# Mutating a minibinder against a P-II protein

The binder covers a surface made mostly of β-strands, with flanking loops, on bacterial putative nitrogen regulatory protein P-II glnB-like protein 1. It is a 69-residue minibinder whose first two helices lie against these strands.

Target: MKMIQAIVRPEKANDVVLSLEKTGILALTRMDVMGHGRQRGIHVGTIHYAEIAKVFFMIVVENHDMDRAVNAIRIAACTGNPGDGKIFVSSLLESRTIRESGKSVASQKITDHESTPLSGKGV

Starting binder: DDESDEDEEFAFLMMAAAEKLMKQAGKNKEFRKFIIRVFMKVFEQMADDASPETRREFEEFMKELMKNQ

Predicted complex (target, then binder):
Amino acid sequence: MKMIQAIVRPEKANDVVLSLEKTGILALTRMDVMGHGRQRGIHVGTIHYAEIAKVFFMIVVENHDMDRAVNAIRIAACTGNPGDGKIFVSSLLESRTIRESGKSVASQKITDHESTPLSGKGV
Amino acid sequence: DDESDEDEEFAFLMMAAAEKLMKQAGKNKEFRKFIIRVFMKVFEQMADDASPETRREFEEFMKELMKNQ
């Protein structure tokens, strides 16, 4: 499984949703996000505000669908101008039941220790 | 310098997204840990592009998320 996280322009967000739906991706999280750009880190004597509104998407896909999903977002969100956003892709193997493809702990498979002991299951 | 500002903006937007997801997760410790891990991976990828100050803000923000719950 892959996690896709994307920041896109608000005016492109609906196009991204439609594009993902056409590729068969129906499970997505969408949120409006607001940033304080340069103003948050710098306090000047004069008043300078910059609030940056974007839309955040979070999408879980199978490894096979990753490229298609990323391309669907990129094509739908692109204007060619600065501020189009970014797409991040990461693996989900460690957050859940990473044994075979099951997410069931009721199976009680004792051999889950040995796959990737990044600090074992606790740390 | 203009590219640095753009990277800084994305960093703050990602922190805002993480905070919203943490509110949605509420008391679900498993989901909260998942959110932290996923966003930590994003910040690791951005660390080379971010200024030292912005990187410290990411790290402090992520630590606050972990300590709050």

Structures and mutational effects alike are inferred from computer predictions, not measured. Each step is compared with the baseline, the best design so far. Mutations are always in the binder.

## Step 1: A16F, L21W, K41T, V42S

How do these mutations affect the starting design? Predicted affinity decreases sharply, and no reliable bound structure emerges. Originally, binder Leu21 rests on target Met31 and Met58, and binder Val42 on target Phe88. Tryptophan may crowd the first site, while serine offers the second little hydrophobic surface.

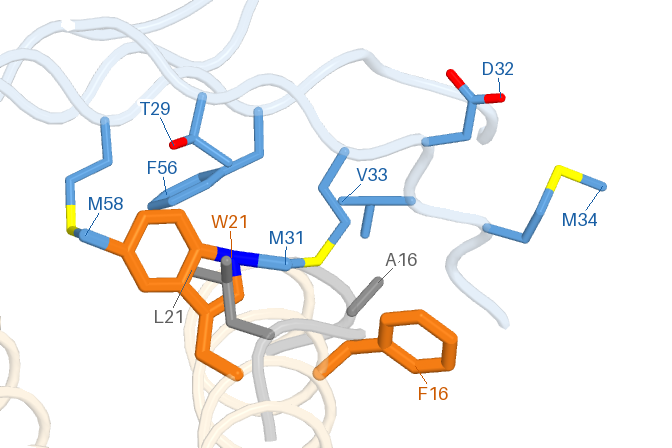
L21W and A16F near target Met31, Val33, Met34 and Met58, with old side chains gray, new ones orange and target residues blue. Only one of the repeated predictions is pictured each time, with dashes for its possible hydrogen bonds; some don't hold up in repeat predictions, and the text doesn't count them.

## Step 2: D5E, M14Y, R37S, K41Q

What does this set do? It is predicted to stabilize the complex and becomes the baseline. In helix 1, Tyr14 keeps methionine's contacts with target Gln5, Ile7 and Phe56, adds Phe88, and hydrogen-bonds to the backbone of Gln5 and Lys86. A ring tipped with a hydroxyl plausibly suits this partly polar surface. However, binder Glu5 also gains a salt bridge to target Arg40 and the binder shifts, so the credit cannot be assigned.

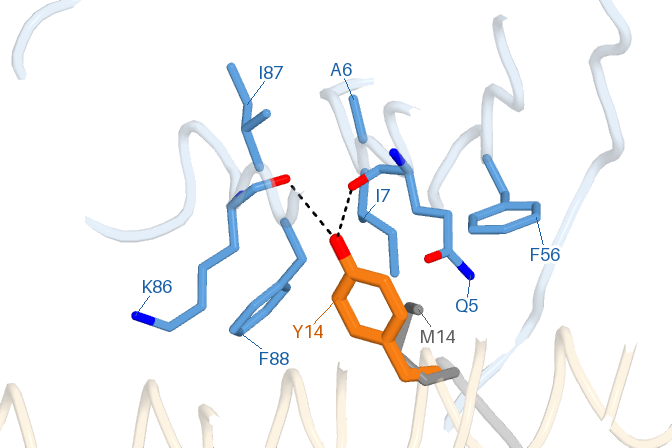
M14Y with target Gln5, Ile7, Phe56, Lys86 and Phe88.

## Step 3: E8Y, Y14V, Q24S, V42D

How does this combination fare? Predicted affinity decreases greatly. Val14 retains only target Phe88, losing tyrosine's hydrogen bonds and wider packing. Binder Asp42 gains a hydrogen bond to target Gln5 but sets a charge against Phe88, which is probably costly.

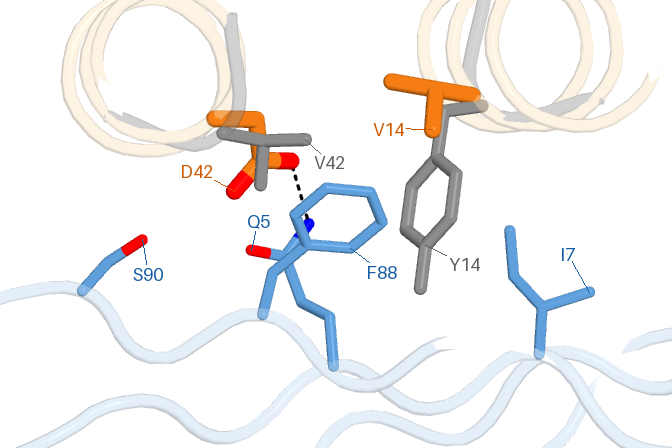
Y14V and V42D with target Gln5, Ile7 and Phe88, the old binder overlaid on the new pose.

## Step 4: E6W, F10M, A17V, Q41M

What follows from these mutations? They are predicted to destabilize the complex severely, leaving no dependable structure. Trp6 lacks the carboxylate that bonded to target Gly83's backbone, and Met41 lacks glutamine's polar tip near target Ser91. Branched Val17 may also fit poorly where alanine meets target Phe56.

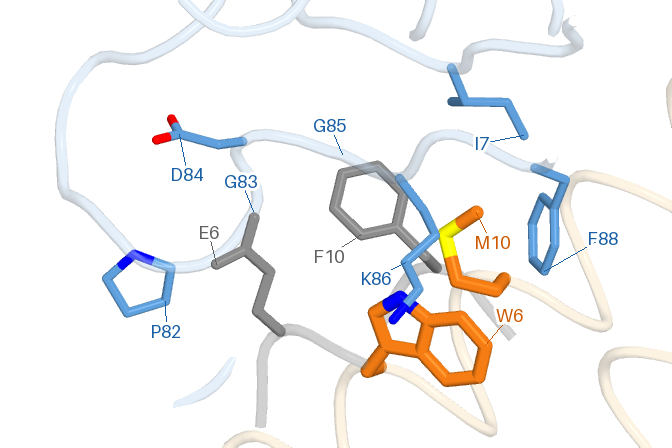
F10M and E6W near target Ile7 and Pro82 through Lys86.

## Step 5: D7S, E9D, L13F, E53A

Where does this set leave the design? Predicted affinity is about the same, so the baseline stays. Ser7 gives up a salt bridge to target Lys86, and Asp9 loses target Ile52. Phe13 reaches Ile52 while keeping leucine's partners, so losses and gains may cancel.

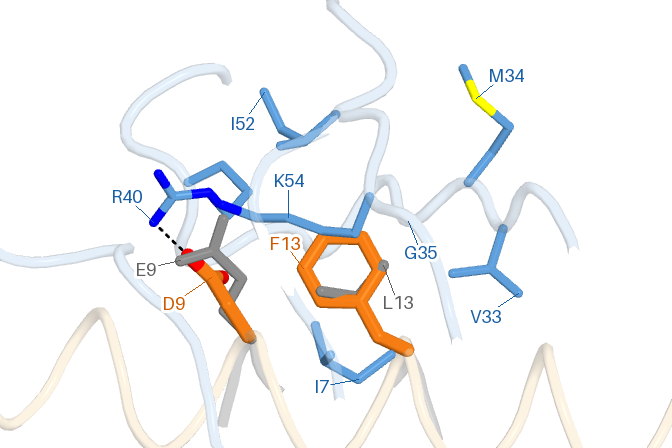
L13F and E9D near target Ile7, Val33, Ile52 and Lys54.

## Step 6: D2P, F10D, V38L, A50L

How does the complex respond? Predicted affinity increases, and these mutations are carried forward. In helix 2, Leu38 reaches target Met3, whereas valine lay against Gln5 and Ser90. A longer aliphatic side chain may suit that hydrophobic neighbor. Asp10 sheds phenylalanine's packing on target Ile7, Gly83 and Gly85 but keeps an acid beside positive Lys86. Binder Pro2 and Leu50 make no lasting contact, and no mutation's share is isolated.

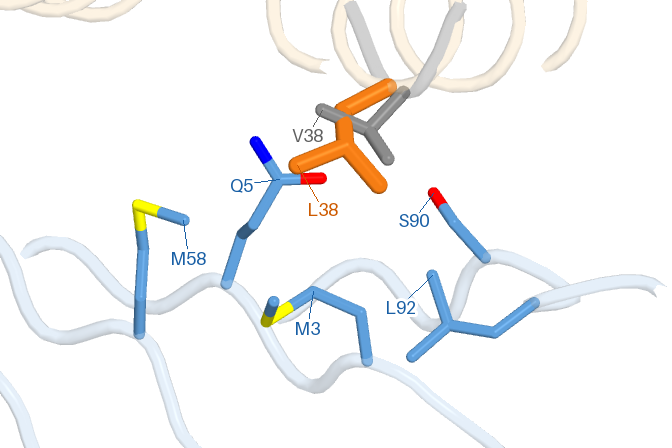
V38L with target Met3, Gln5 and Ser90, the old binder overlaid on the new pose.

## Step 7: K20M, F39M

What do these methionines do? They leave predicted affinity essentially unchanged and are not kept. Met20 still lies on target Met31 but loses lysine's hydrogen bond to the Asp32 backbone, while Met39 loses target Phe56. Neither lost contact seems essential here.

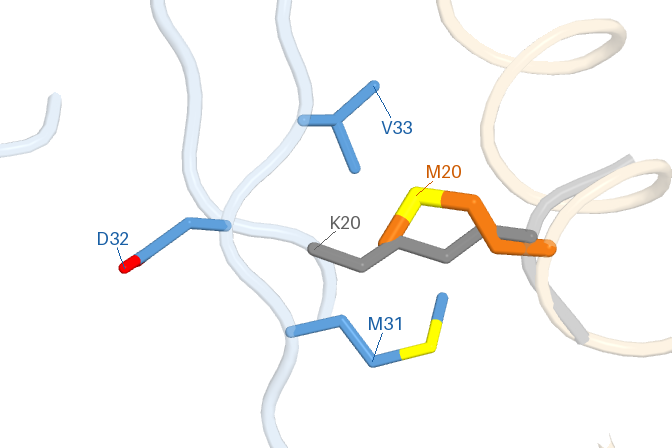
K20M beside target Met31, Asp32 and Val33.

## Step 8: E8W, K20I, A47M, D48R

What is the effect of this group? It is predicted to destabilize the complex strongly, with no trustworthy binding arrangement. Trp8 cannot reproduce glutamate's salt bridge to target Arg38, a plausible cause. Ile20 forfeits the hydrogen bond to target Asp32, but step 7 tolerated that loss.

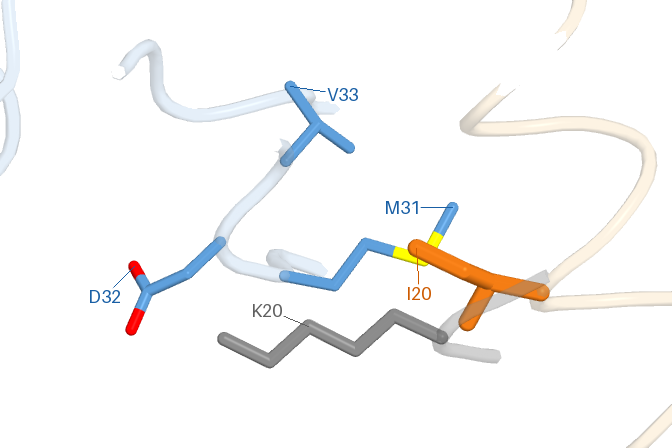
K20I beside target Met31, Asp32 and Val33.

## Step 9: D10Y, K20Q, E44P, D48A

How does this variant compare? Its predicted affinity is far lower. Yet Tyr10 keeps target Lys86 and adds a hydrogen bond to Gly85's backbone, and Gln20 preserves lysine's contacts. The cost may lie in removing the acid near Lys86, or in Pro44, since proline tends to disrupt helices.

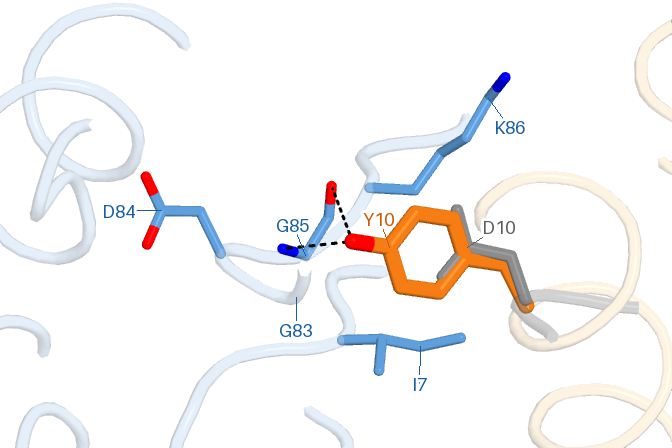
D10Y with target Gly85 and Lys86.

## Step 10: F34M, I35L

What comes of this pair in helix 2? It is predicted to stabilize the complex, giving a new baseline. Met34 keeps target Leu92 but loses phenylalanine's contact with Met3, and Leu35 newly grazes target Met58. Elsewhere, binder Leu13 gains target Ile52, and Tyr14 trades its backbone hydrogen bonds for one to the Gln5 side chain. Flexible side chains may let the helices settle better, though the contacts give no clear explanation.

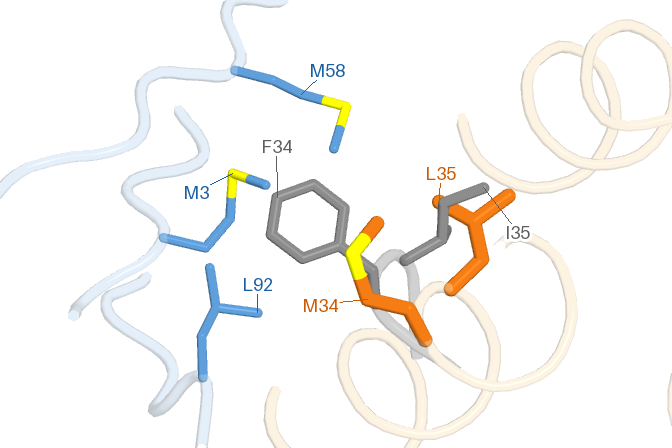
F34M and I35L with target Met3, Met58 and Leu92.

## Step 11: E3D, E8D, A18L, Q41K

How do these substitutions play out? Predicted affinity decreases steeply. Asp8 keeps its charge but loses the salt bridge to target Arg38, suggesting that reach matters. Lys41 matches glutamine's contacts with target Ser90 and Ser91. Leu18 has no steady target partner but could disturb the binder's own packing.

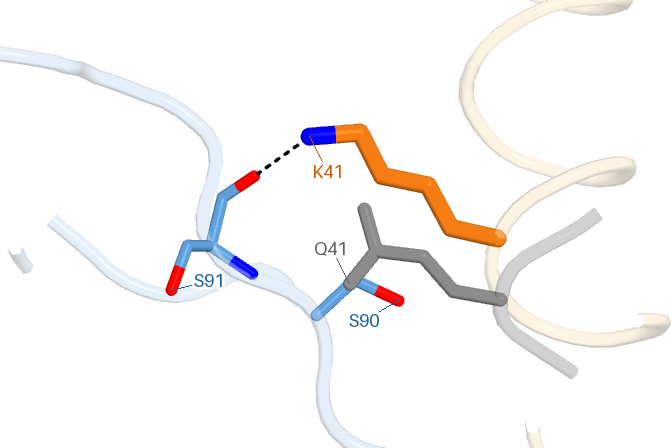
Q41K beside target Ser90 and Ser91.

## Step 12: E9S, L21P

What happens with this pair in helix 1? A large destabilization of the complex is predicted. Pro21 retains target Met31 but loses Phe56 and Met58, and neighboring Lys20 loses its hydrogen bond, consistent with a distorted helix. Ser9 loses target Ile52, although step 5 absorbed a similar loss.

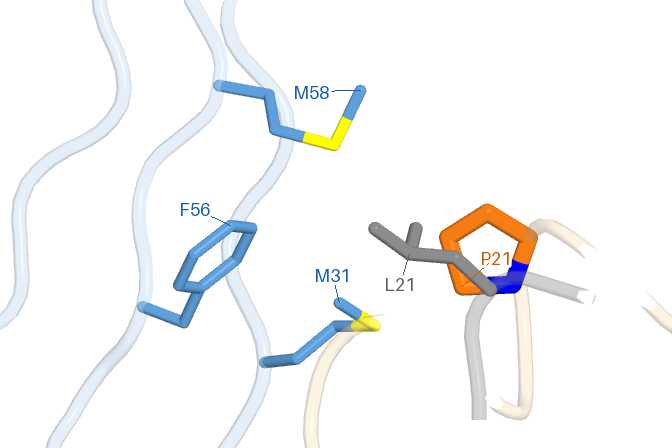
L21P with target Met31, Phe56 and Met58.

## Step 13: Q24E, L38F, T54W, F61M

What do these mutations yield? Predicted affinity decreases by a wide margin. Binder Phe38 adds target Ser90 and Leu92 to leucine's Met3 contact, while Trp54 in helix 3 swaps a hydrogen bond to target Arg38 for packing on Ile42. The binder shifts, so the extra bulk may be displacing it.

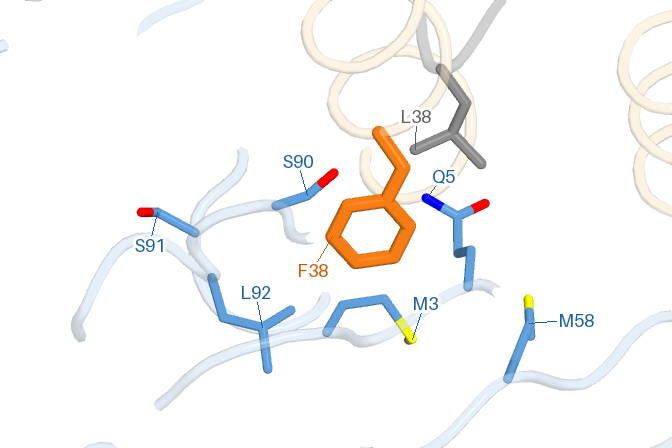
L38F with target Met3, Ser90 and Leu92.

## Step 14: D10A, F12M, Q24R, V42Y

How does this set perform? It is predicted to destabilize the complex. Ala10 still touches target Lys86 but cannot form the salt bridge that aspartate makes in this baseline, a likely cost. Binder Tyr42 stays on target Phe88 as valine did, and Arg24 packs against target Met31, evidently without making up the loss.

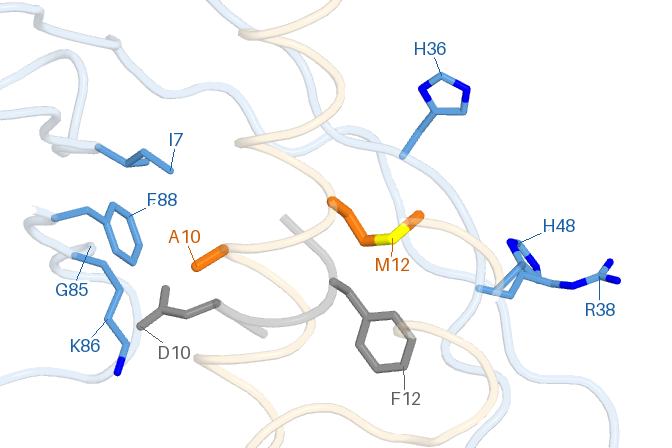
D10A and F12M near target His36, Arg38 and Lys86.

## Step 15: E8D, F12N, L13D, Q41L

What is the result here? Predicted affinity decreases drastically, and the binder's placement becomes uncertain. Leu13 had nestled against target Ile7, Ile52 and Lys54, where burying an aspartate is probably expensive. Shortening binder Glu8 and removing Gln41's polar tip may add to the cost.

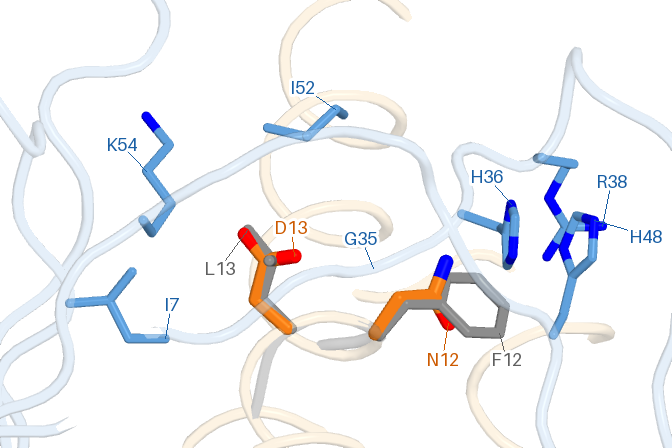
L13D and F12N near target Ile7, Arg38, Ile52 and Lys54, the variant overlaid on the earlier design's pose.

## Step 16: A16W, L38W, Q41L, S51F

How does the design take these mutations? They are predicted to destabilize the complex heavily, and no convincing structure results. Tryptophan may be too large at binder position 16, near target Met34, or at 38, against target Met3. Leu41 and Phe51 also lack the polar groups that bonded to target Ser91 and Arg38, respectively.

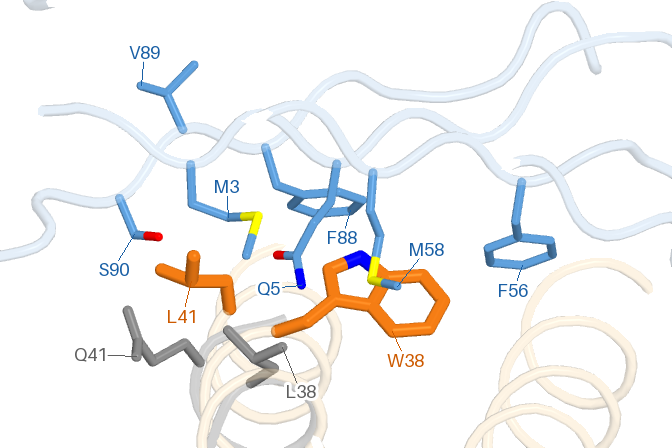
L38W and Q41L near target Met3, Gln5 and Ser90.

## Step 17: L13F, L35A

What does this pairing do? Predicted affinity decreases. Phe13 keeps leucine's partners and adds target Gly35, while Ala35 loses its light touch on target Met58. The binder shifts, separating its Glu9 from target Ile52 and its Leu21 from Phe56. Since step 5 tolerated L13F, the cause may be the smaller residue at 35 or the different background.

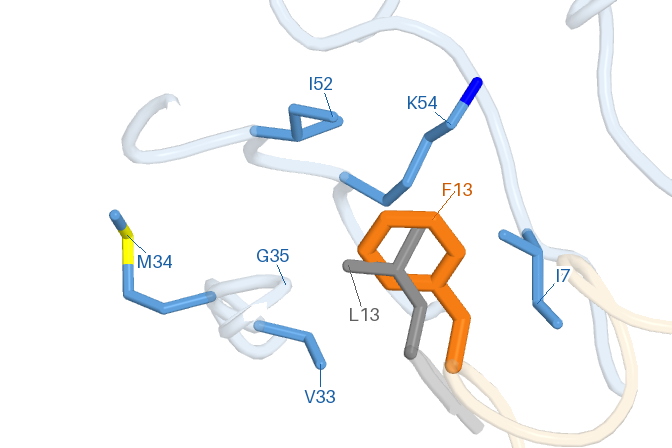
L13F with target Ile7, Gly35, Ile52 and Lys54.

## What this target wants

The best design comes from step 10 and carries the mutations of steps 2, 6 and 10. Its interface is confidently modelled, and its predicted affinity is far above that of the start.

Final binder: DPESEEDEEDAFLYMAAAEKLMKQAGKNKEFRKMLISLFMQVFEQMADDLSPETRREFEEFMKELMKNQ

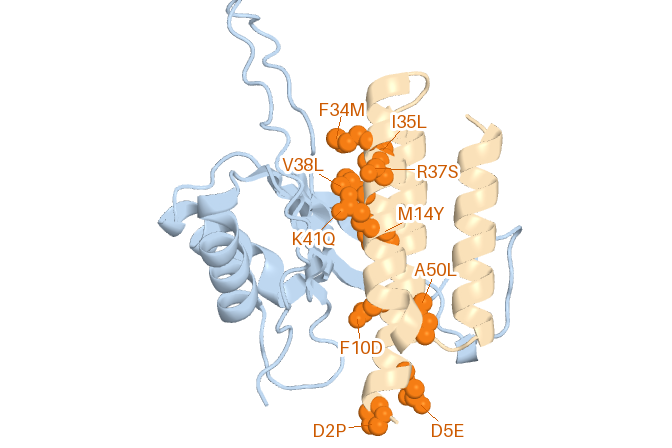
The final complex, with the target pale blue, the binder pale orange and side chains that differ from the start as orange spheres.

Because mutations came in groups, preferences at single positions remain inferences. Over the strands, the predictions favor hydrophobic side chains of modest size. In helix 1, binder Leu13 meets target Ile7 and Ile52, Ala17 meets Phe56, and Leu21 meets Met31, Phe56 and Met58. In helix 2, binder Met34 covers target Leu92, Leu38 covers Met3, and Val42 and Met46 cover Phe88. Binder Tyr14 supplies a ring for target Phe56 and Phe88 and a hydrogen bond to Gln5.

Around this core, they favor acids at binder positions 7 and 10 near target Lys86, though step 5 tolerated losing Asp7, and a full-length glutamate at 8 for target Arg38. They also favor hydrogen-bonding side chains at binder 41, for the target Ser91 backbone, and at 51 and 54, for Arg38.

The predictions argue against aromatic bulk at binder positions 16, 21 and 38, acids at 13 and 42, and proline at 21 or 44 within the helices. Extra contacts alone do not ensure higher predicted affinity.